The target was a CdiI immunity protein domain-containing protein from Enterobacteriaceae.

Target sequence: MINKFLDHLMAAYFNQDYDLFGETIEEVMEEYLKCEGPEHAKGLIEDCNNFINRNEDVELEFLNLYRFDFDPSLWGITAKQFLTMISAQACRYLDAEK

Starting binder sequence: SMRELLLEFKRRFEAKLIDEGIYEEAAGLGEGPTEEERERIIERVYELAAEAYEEIVEEEAEKGLDEKEKRLLRQLARIARYYARFIAQELLQ

Every structure and binding effect here was predicted rather than measured, and could be mistaken.

## Candidate 1

We began with three replacements in the binder: L7F, R71L and I79L. On helix 1, L7 rested against target C35. On helix 4, R71 formed salt bridges with target D17 and D19 and touched L20, while I79 lay against target A12 and F21.

This variant was predicted to bind far less avidly than the template, meaning the best design so far. No reliable bound arrangement emerged. Removing a positive charge beside the aspartates was a plausible cause, but the three effects could not be separated.

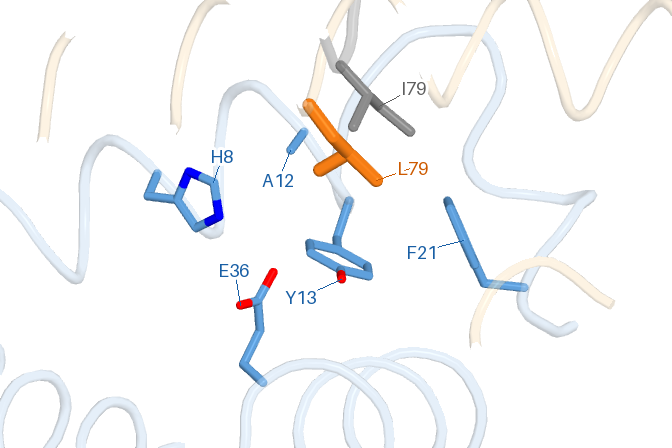
Binder I79L near target A12, Y13 and F21, with the old side chain gray, the new one orange and target residues blue. Throughout, dashed lines are the polar contacts of just the one model drawn; a bond that most other predictions lack is treated as absent in the text.

## Candidate 2

Next came L7Y and Q75N. Binder L7 touched target C35, while Q75, on helix 4, hydrogen-bonded to target N15 and the A12 backbone and leaned on L20.

Grafting the pair onto the template loosened its predicted grip. The tyrosine found no steady partner, and the asparagine touched target D17 and L20 without the old hydrogen bonds. Its shorter amide probably could not reach, though either replacement might have contributed.

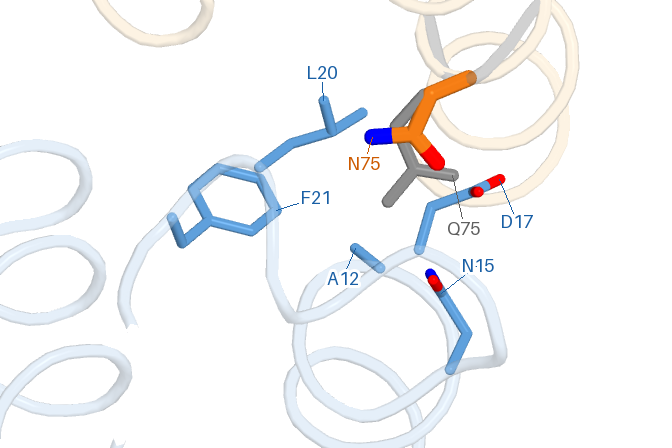
Binder Q75N among target A12, N15, D17 and L20.

## Candidate 3

Then we had F86M alone. This phenylalanine on binder helix 4 nestled among target K4, F5, H8 and H40.

With F86M, the modelled binder appeared to bind far less tightly, and it could not be placed on the target with confidence. Methionine is hydrophobic too, so this patch seemed to need something more, probably a broad, rigid ring among its own rings.

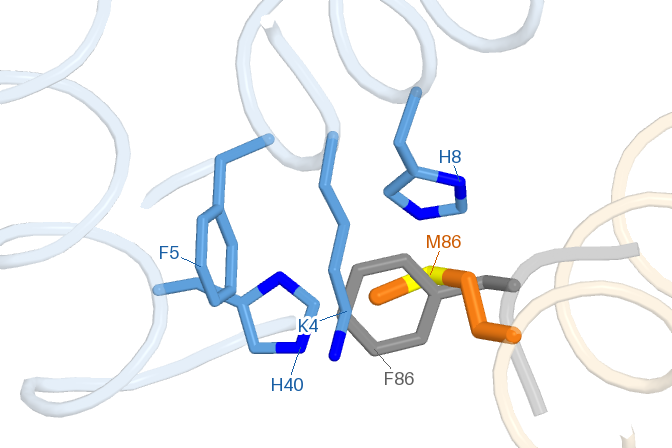
Binder F86M beside target K4, F5, H8 and H40.

## Candidate 4

Near the end of binder helix 4, Q89E turned an amide that touched target M1 into an acid.

With Q89E in place, the target was predicted to be engaged worse than by the template. The glutamate still touched M1, while far away binder L6 lost contact with target F21. The local contacts offered no clear explanation.

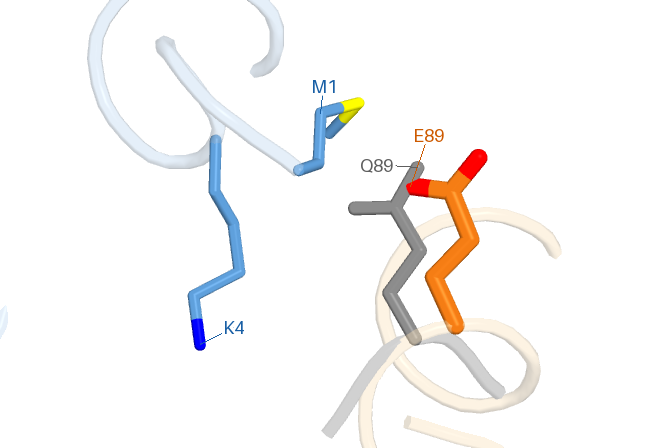
Binder Q89E beside target M1 and K4.

## Candidate 5

Here K10P was paired with F86M. Binder K10, on helix 1, hydrogen-bonded to the target's C35 backbone and formed a salt bridge with E36. Binder F86 sat against target K4, F5, H8 and H40.

What this variant did to computed binding was reduce it sharply, leaving no dependable complex. F86M had already done that alone, so we could not judge the proline's share, although it removed a charge and might have distorted the helix.

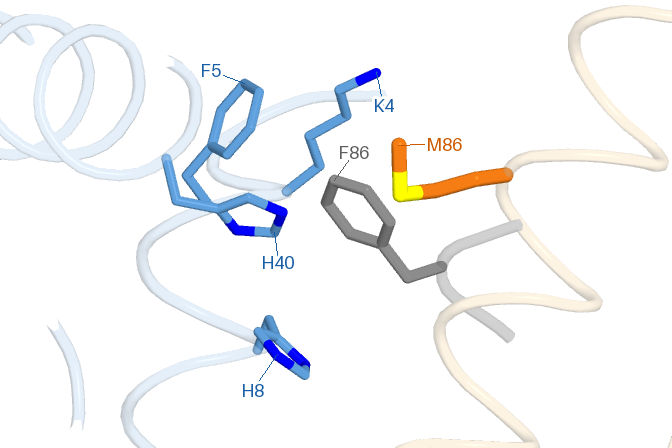
Binder F86M with target K4, F5, H8 and H40 around it.

## Candidate 6

L6V shortened a side chain on binder helix 1 that lay against target Y13, F21 and C35.

The L6V variant was predicted to bind more avidly than the template, and took over that role. Valine kept target F21 and C35 but gave up Y13, and binder I79 lost touch with target A12. So the contacts did not explain the gain. Perhaps the smaller side chain let the helices settle more comfortably.

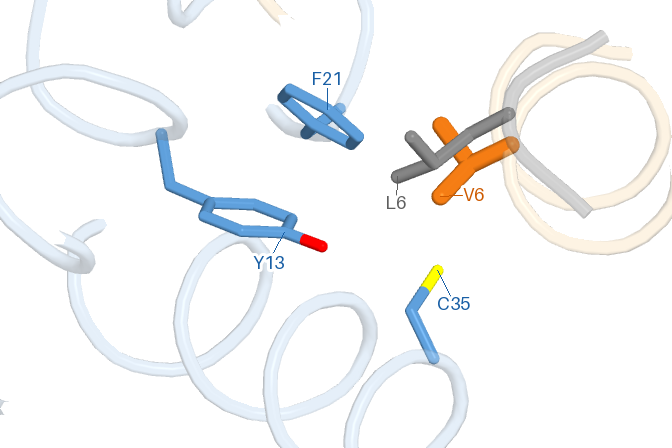
Binder L6V near target Y13, F21 and C35.

## Candidate 7

R78K exchanged one positive residue for another on binder helix 4, where the arginine formed a salt bridge with target D17.

Grafting R78K onto the template weakened its computed hold. Lysine kept the bridge, but nearby binder Q75 lost its hydrogen bond to target N15. Charge alone seemed insufficient, and arginine's longer reach and flat head may have supported the surrounding polar network.

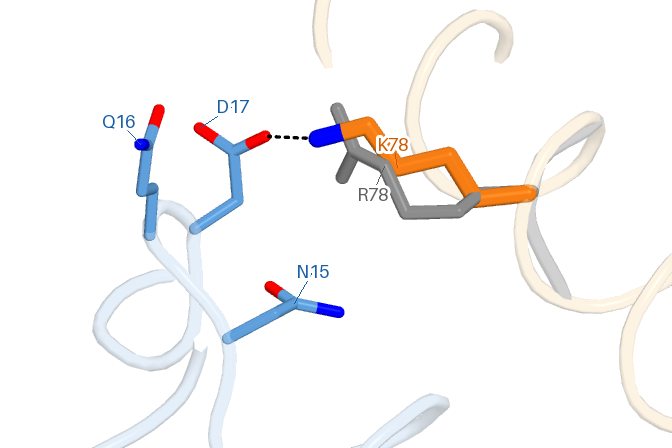
Binder R78K beside target N15, Q16 and D17.

## Candidate 8

Three charged binder positions changed together in R3F, R71A and E90K. R3 paired with target E31 and lay against C35 and the like-charged K34. R71 bridged to target D17 and D19 and touched L20. E90 paired with target K4, close to the acidic E39.

With these replacements, the binder was expected to bind much less tightly. No convincing bound structure was found. Stripping charge partners from across the interface probably cost too much, though no single loss could be blamed.

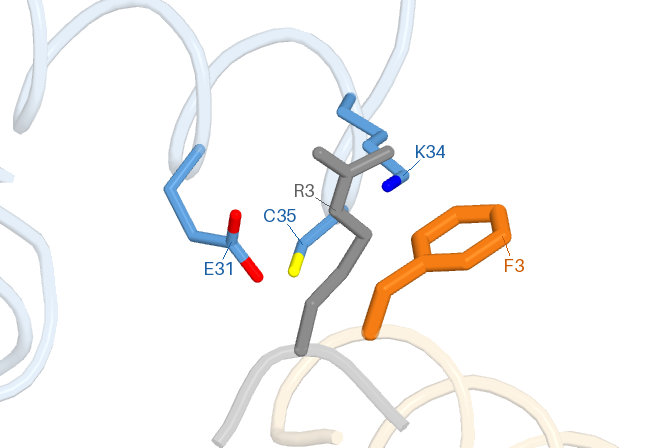
Binder R3F near target E31, K34 and C35.

## Candidate 9

I79V, Y82A and Q89D each shortened a side chain on binder helix 4. I79 had touched target F21, Y82 had covered target A11 and A12, and Q89 had only grazed target M1 and K4.

With all three in place, the target was engaged better in the prediction, and this became the template. V79 just brushed target A12 and F21. A82 touched target A12, and its backbone hydrogen-bonded to H8. D89 rested on target M1 and hydrogen-bonded to its backbone, while binder Q75 gained contact with target D17. Less bulk may have let the helix sit closer, but the credit belonged to the set.

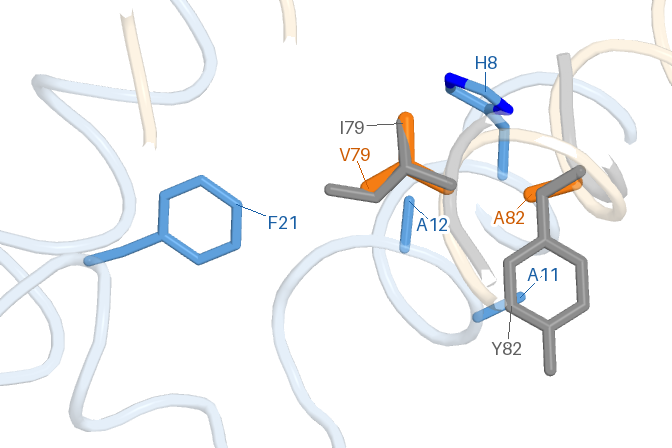
Binder Y82A and I79V near target H8, A11, A12 and F21.

## Candidate 10

R3H and A82R followed. Binder R3 formed a salt bridge with target E31 and touched K34 and C35. Binder A82 met target A12 and had that backbone hydrogen bond to H8.

The pair's predicted effect on binding was a large reduction. Histidine touched and hydrogen-bonded to target E31, without the salt bridge. Arginine lay over target A11 and A12, without the bond to H8. Among other losses, binder V6 left target F21, and binder Y83 stopped hydrogen-bonding to target E36. Weaker charge pairing and added bulk may together have unseated the helices.

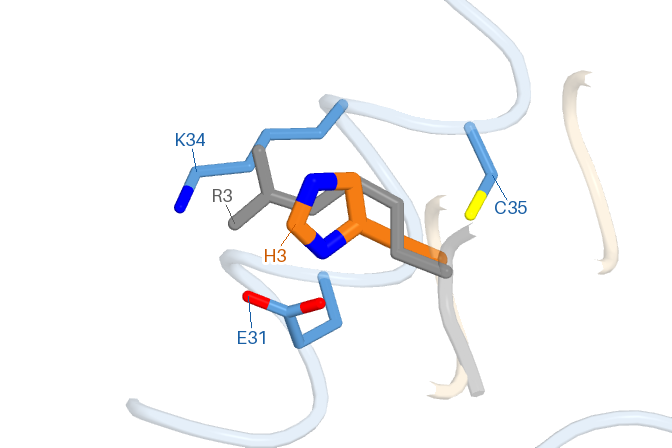
Binder R3H beside target E31, K34 and C35.

## Candidate 11

This candidate combined L7M, Q75L and F86Y. Binder L7 touched target C35, and binder F86 met target K4, F5, H8 and H40. Binder Q75 hydrogen-bonded to target N15 and the A12 backbone while touching D17, L20 and F21.

The variant was expected to bind less avidly than the template. Methionine kept target C35, leucine kept the packing but lacked the hydrogen bonds, and tyrosine lost target H8. Binder R78 traded target D17 for D69 and the A11 backbone, and binder M2 left target L20. The missing amide and the extra hydroxyl were both plausible causes.

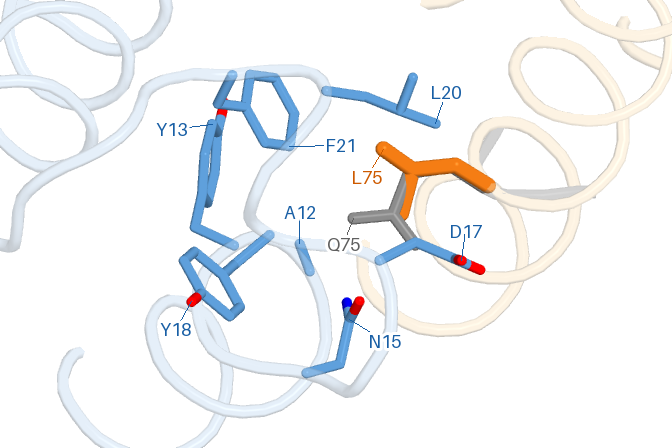
Binder Q75L among target A12, N15, D17, L20 and F21.

## Candidate 12

Next were K10I, R85I and F86P. Binder K10 held target E36 and the C35 backbone. On helix 4, R85 touched target M1 and paired with D7, while F86 occupied the target's K4, F5, H8 and H40 patch.

Grafting these onto the template greatly loosened its predicted grip, and no trustworthy placement remained. Isoleucines cannot form salt bridges, and proline both removed the aromatic ring and probably strained the helix. Any of these could have mattered.

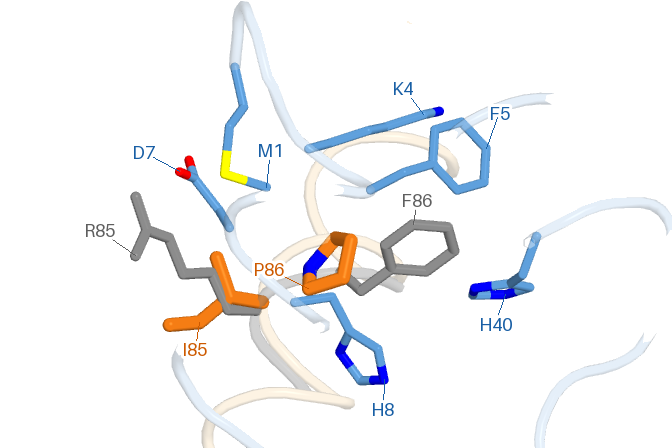
Binder F86P and R85I, laid onto the earlier design's pose, near target M1, K4, F5, D7, H8 and H40.

## Candidate 13

Then L7M was tried alone, at the binder leucine that rested on target C35.

With L7M, the modelled binder appeared to bind about as tightly, and the template kept its leucine. Methionine made the same contact, suggesting that either nonpolar chain would serve. Looking back, that pointed to Q75L, F86Y or both as the trouble in candidate 11.

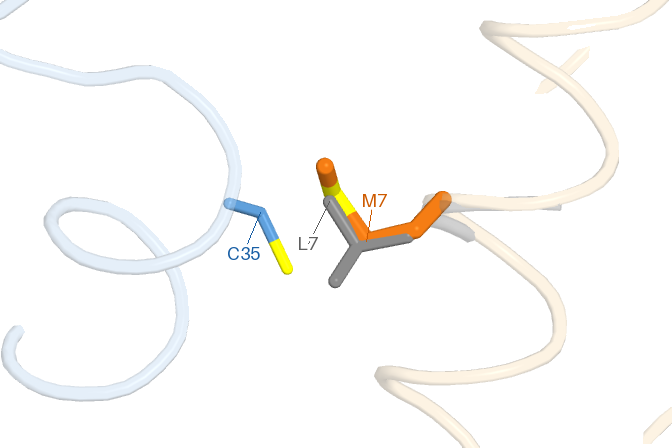
Binder L7M beside target C35.

## Candidate 14

L7D came with F86L. Again, binder L7 had touched target C35, and binder F86 had contacted target K4, F5, H8 and H40.

With both in place, predicted engagement was far worse than with the template. Aspartate scarcely reached target C35, and leucine missed target F5. Binder A82 lost its hydrogen bond to target H8, although binder R74 gained a salt bridge with target D17. Poorer hydrophobic packing at either replaced position was a likely reason.

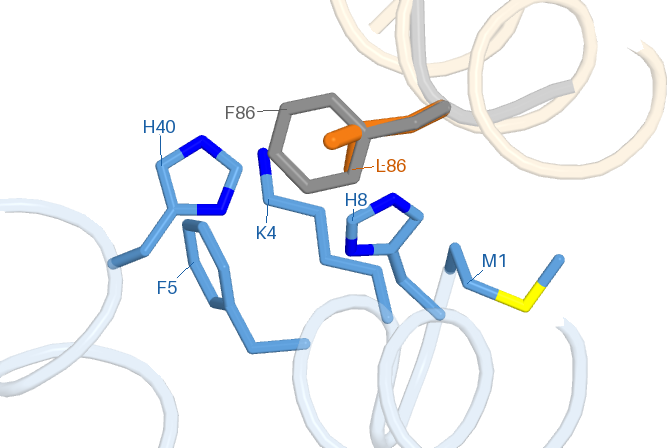
Binder F86L near target K4, F5, H8 and H40.

## Candidate 15

Here the replacements were E31P and Y83H. This E31 was the binder's own, in a loop with no lasting target contact. Y83, on helix 4, lay against target H8 and E36 and hydrogen-bonded to the latter.

What this variant did to predicted binding was improve it, making it the new template. Histidine hydrogen-bonded to both target H8 and E36 and still rested on H8. Binder K10 gained packing against target E36, while binder A82 lost its backbone bond to H8. The compact polar ring seemed to suit this spot, though the proline, still without a steady contact, might have helped by stiffening its loop.

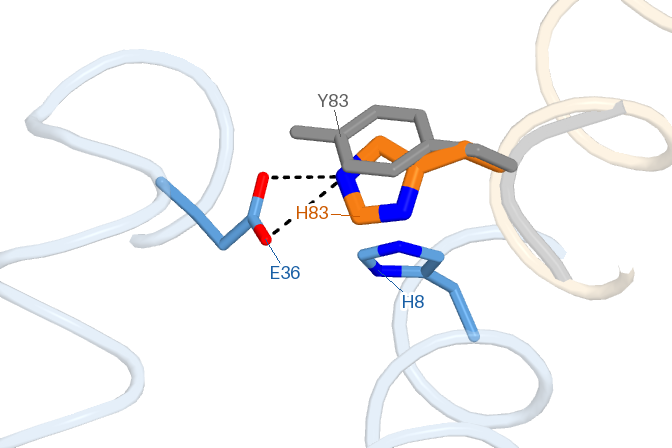
Binder Y83H beside target H8 and E36.

## Candidate 16

K10R, R71P and R78W altered three positive binder residues. K10 engaged target E36 and the C35 backbone. R71 paired with target D17 and D19 and touched L20, and R78 paired with target D17 while lying along N15 and Q16.

The variant was predicted to bind far less avidly than the template. R10 preserved the lysine's interactions, but P71 kept only target L20, and W78 merely skimmed target A11 and N15. Binder M2 also lost target L20. Losing the salt bridges to the aspartates was the likeliest cause, though no replacement was isolated.

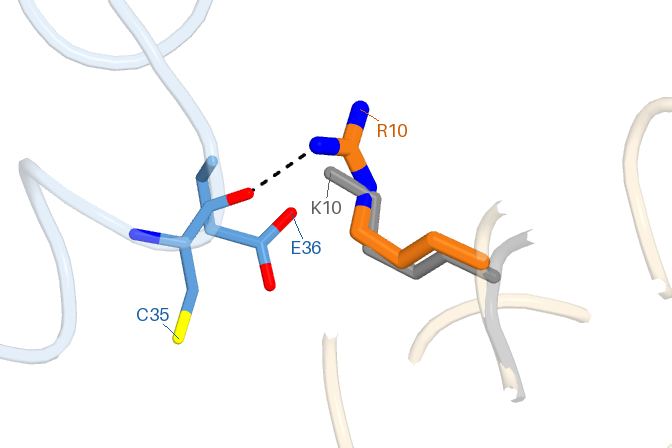
Binder K10R beside target C35 and E36.

## Candidate 17

A82V and F86E sat a turn apart on binder helix 4. The alanine had touched target A12, and the phenylalanine target K4, F5, H8 and H40.

Grafting them onto the template loosened its computed grip. Valine met target H8 instead of A12. Glutamate hydrogen-bonded to target H8 and H40 and still touched K4, but lost F5. Target M1 lost its contact with binder R85 and its hydrogen bond with binder D89. The new polar bonds apparently could not offset the missing ring, the added bulk at 82, or both.

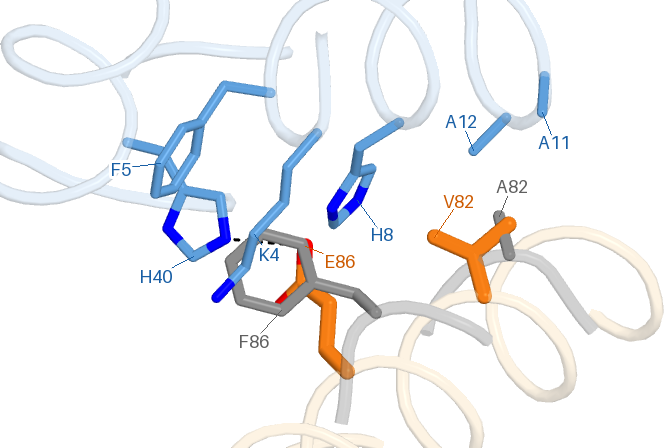
Binder F86E and A82V among target K4, F5, H8, A12 and H40.

## What the predictions favored

The best design was candidate 15, carrying L6V, E31P, I79V, Y82A, Y83H and Q89D. It was predicted to bind far better than the start, with a confidently modelled interface.

Final binder sequence: SMRELVLEFKRRFEAKLIDEGIYEEAAGLGPGPTEEERERIIERVYELAAEAYEEIVEEEAEKGLDEKEKRLLRQLARVARAHARFIADELLQ

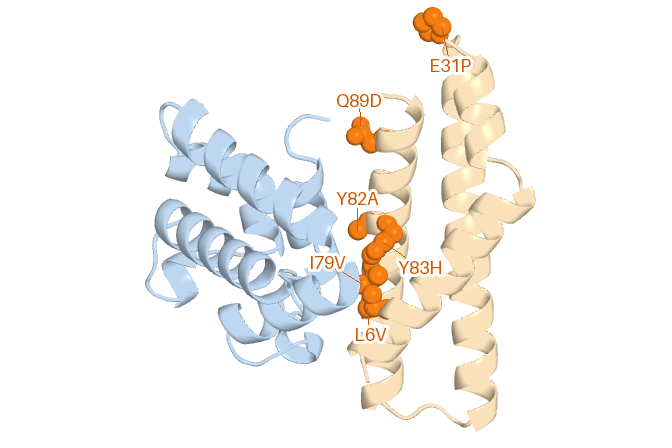
The final complex, with the target pale blue, the binder pale orange and side chains that differ from the start as orange spheres.

So what did this target want? The predictions favored phenylalanine at binder position 86, against target K4, F5, H8 and H40. Every candidate that replaced it fared worse, although only methionine was tried alone. On helix 1, they favored modest nonpolar side chains, with M2, V6 and leucine or methionine at 7 covering target L20, F21 and C35.

Around that packing, the favored designs kept matched charges: binder R71 and R78 at the target's D17 and D19 loop, R3 at target E31, K10 at target E36, and E90 at target K4. Hydrogen bonds ran from binder Q75 to target A12 and N15, from H83 to target H8 and E36, and from D89 to target M1. Small residues at binder 79 and 82 were favored too, although these, like H83 and D89, arrived only in combinations.

The predictions argued against lysine at binder 78 and glutamate at 89, conservative as those looked. On the less certain evidence of combined replacements, they also favored avoiding lost salt bridges, loss of the glutamine at 75, renewed bulk at 82, aromatic or acidic residues at 7, and proline in either contacting helix.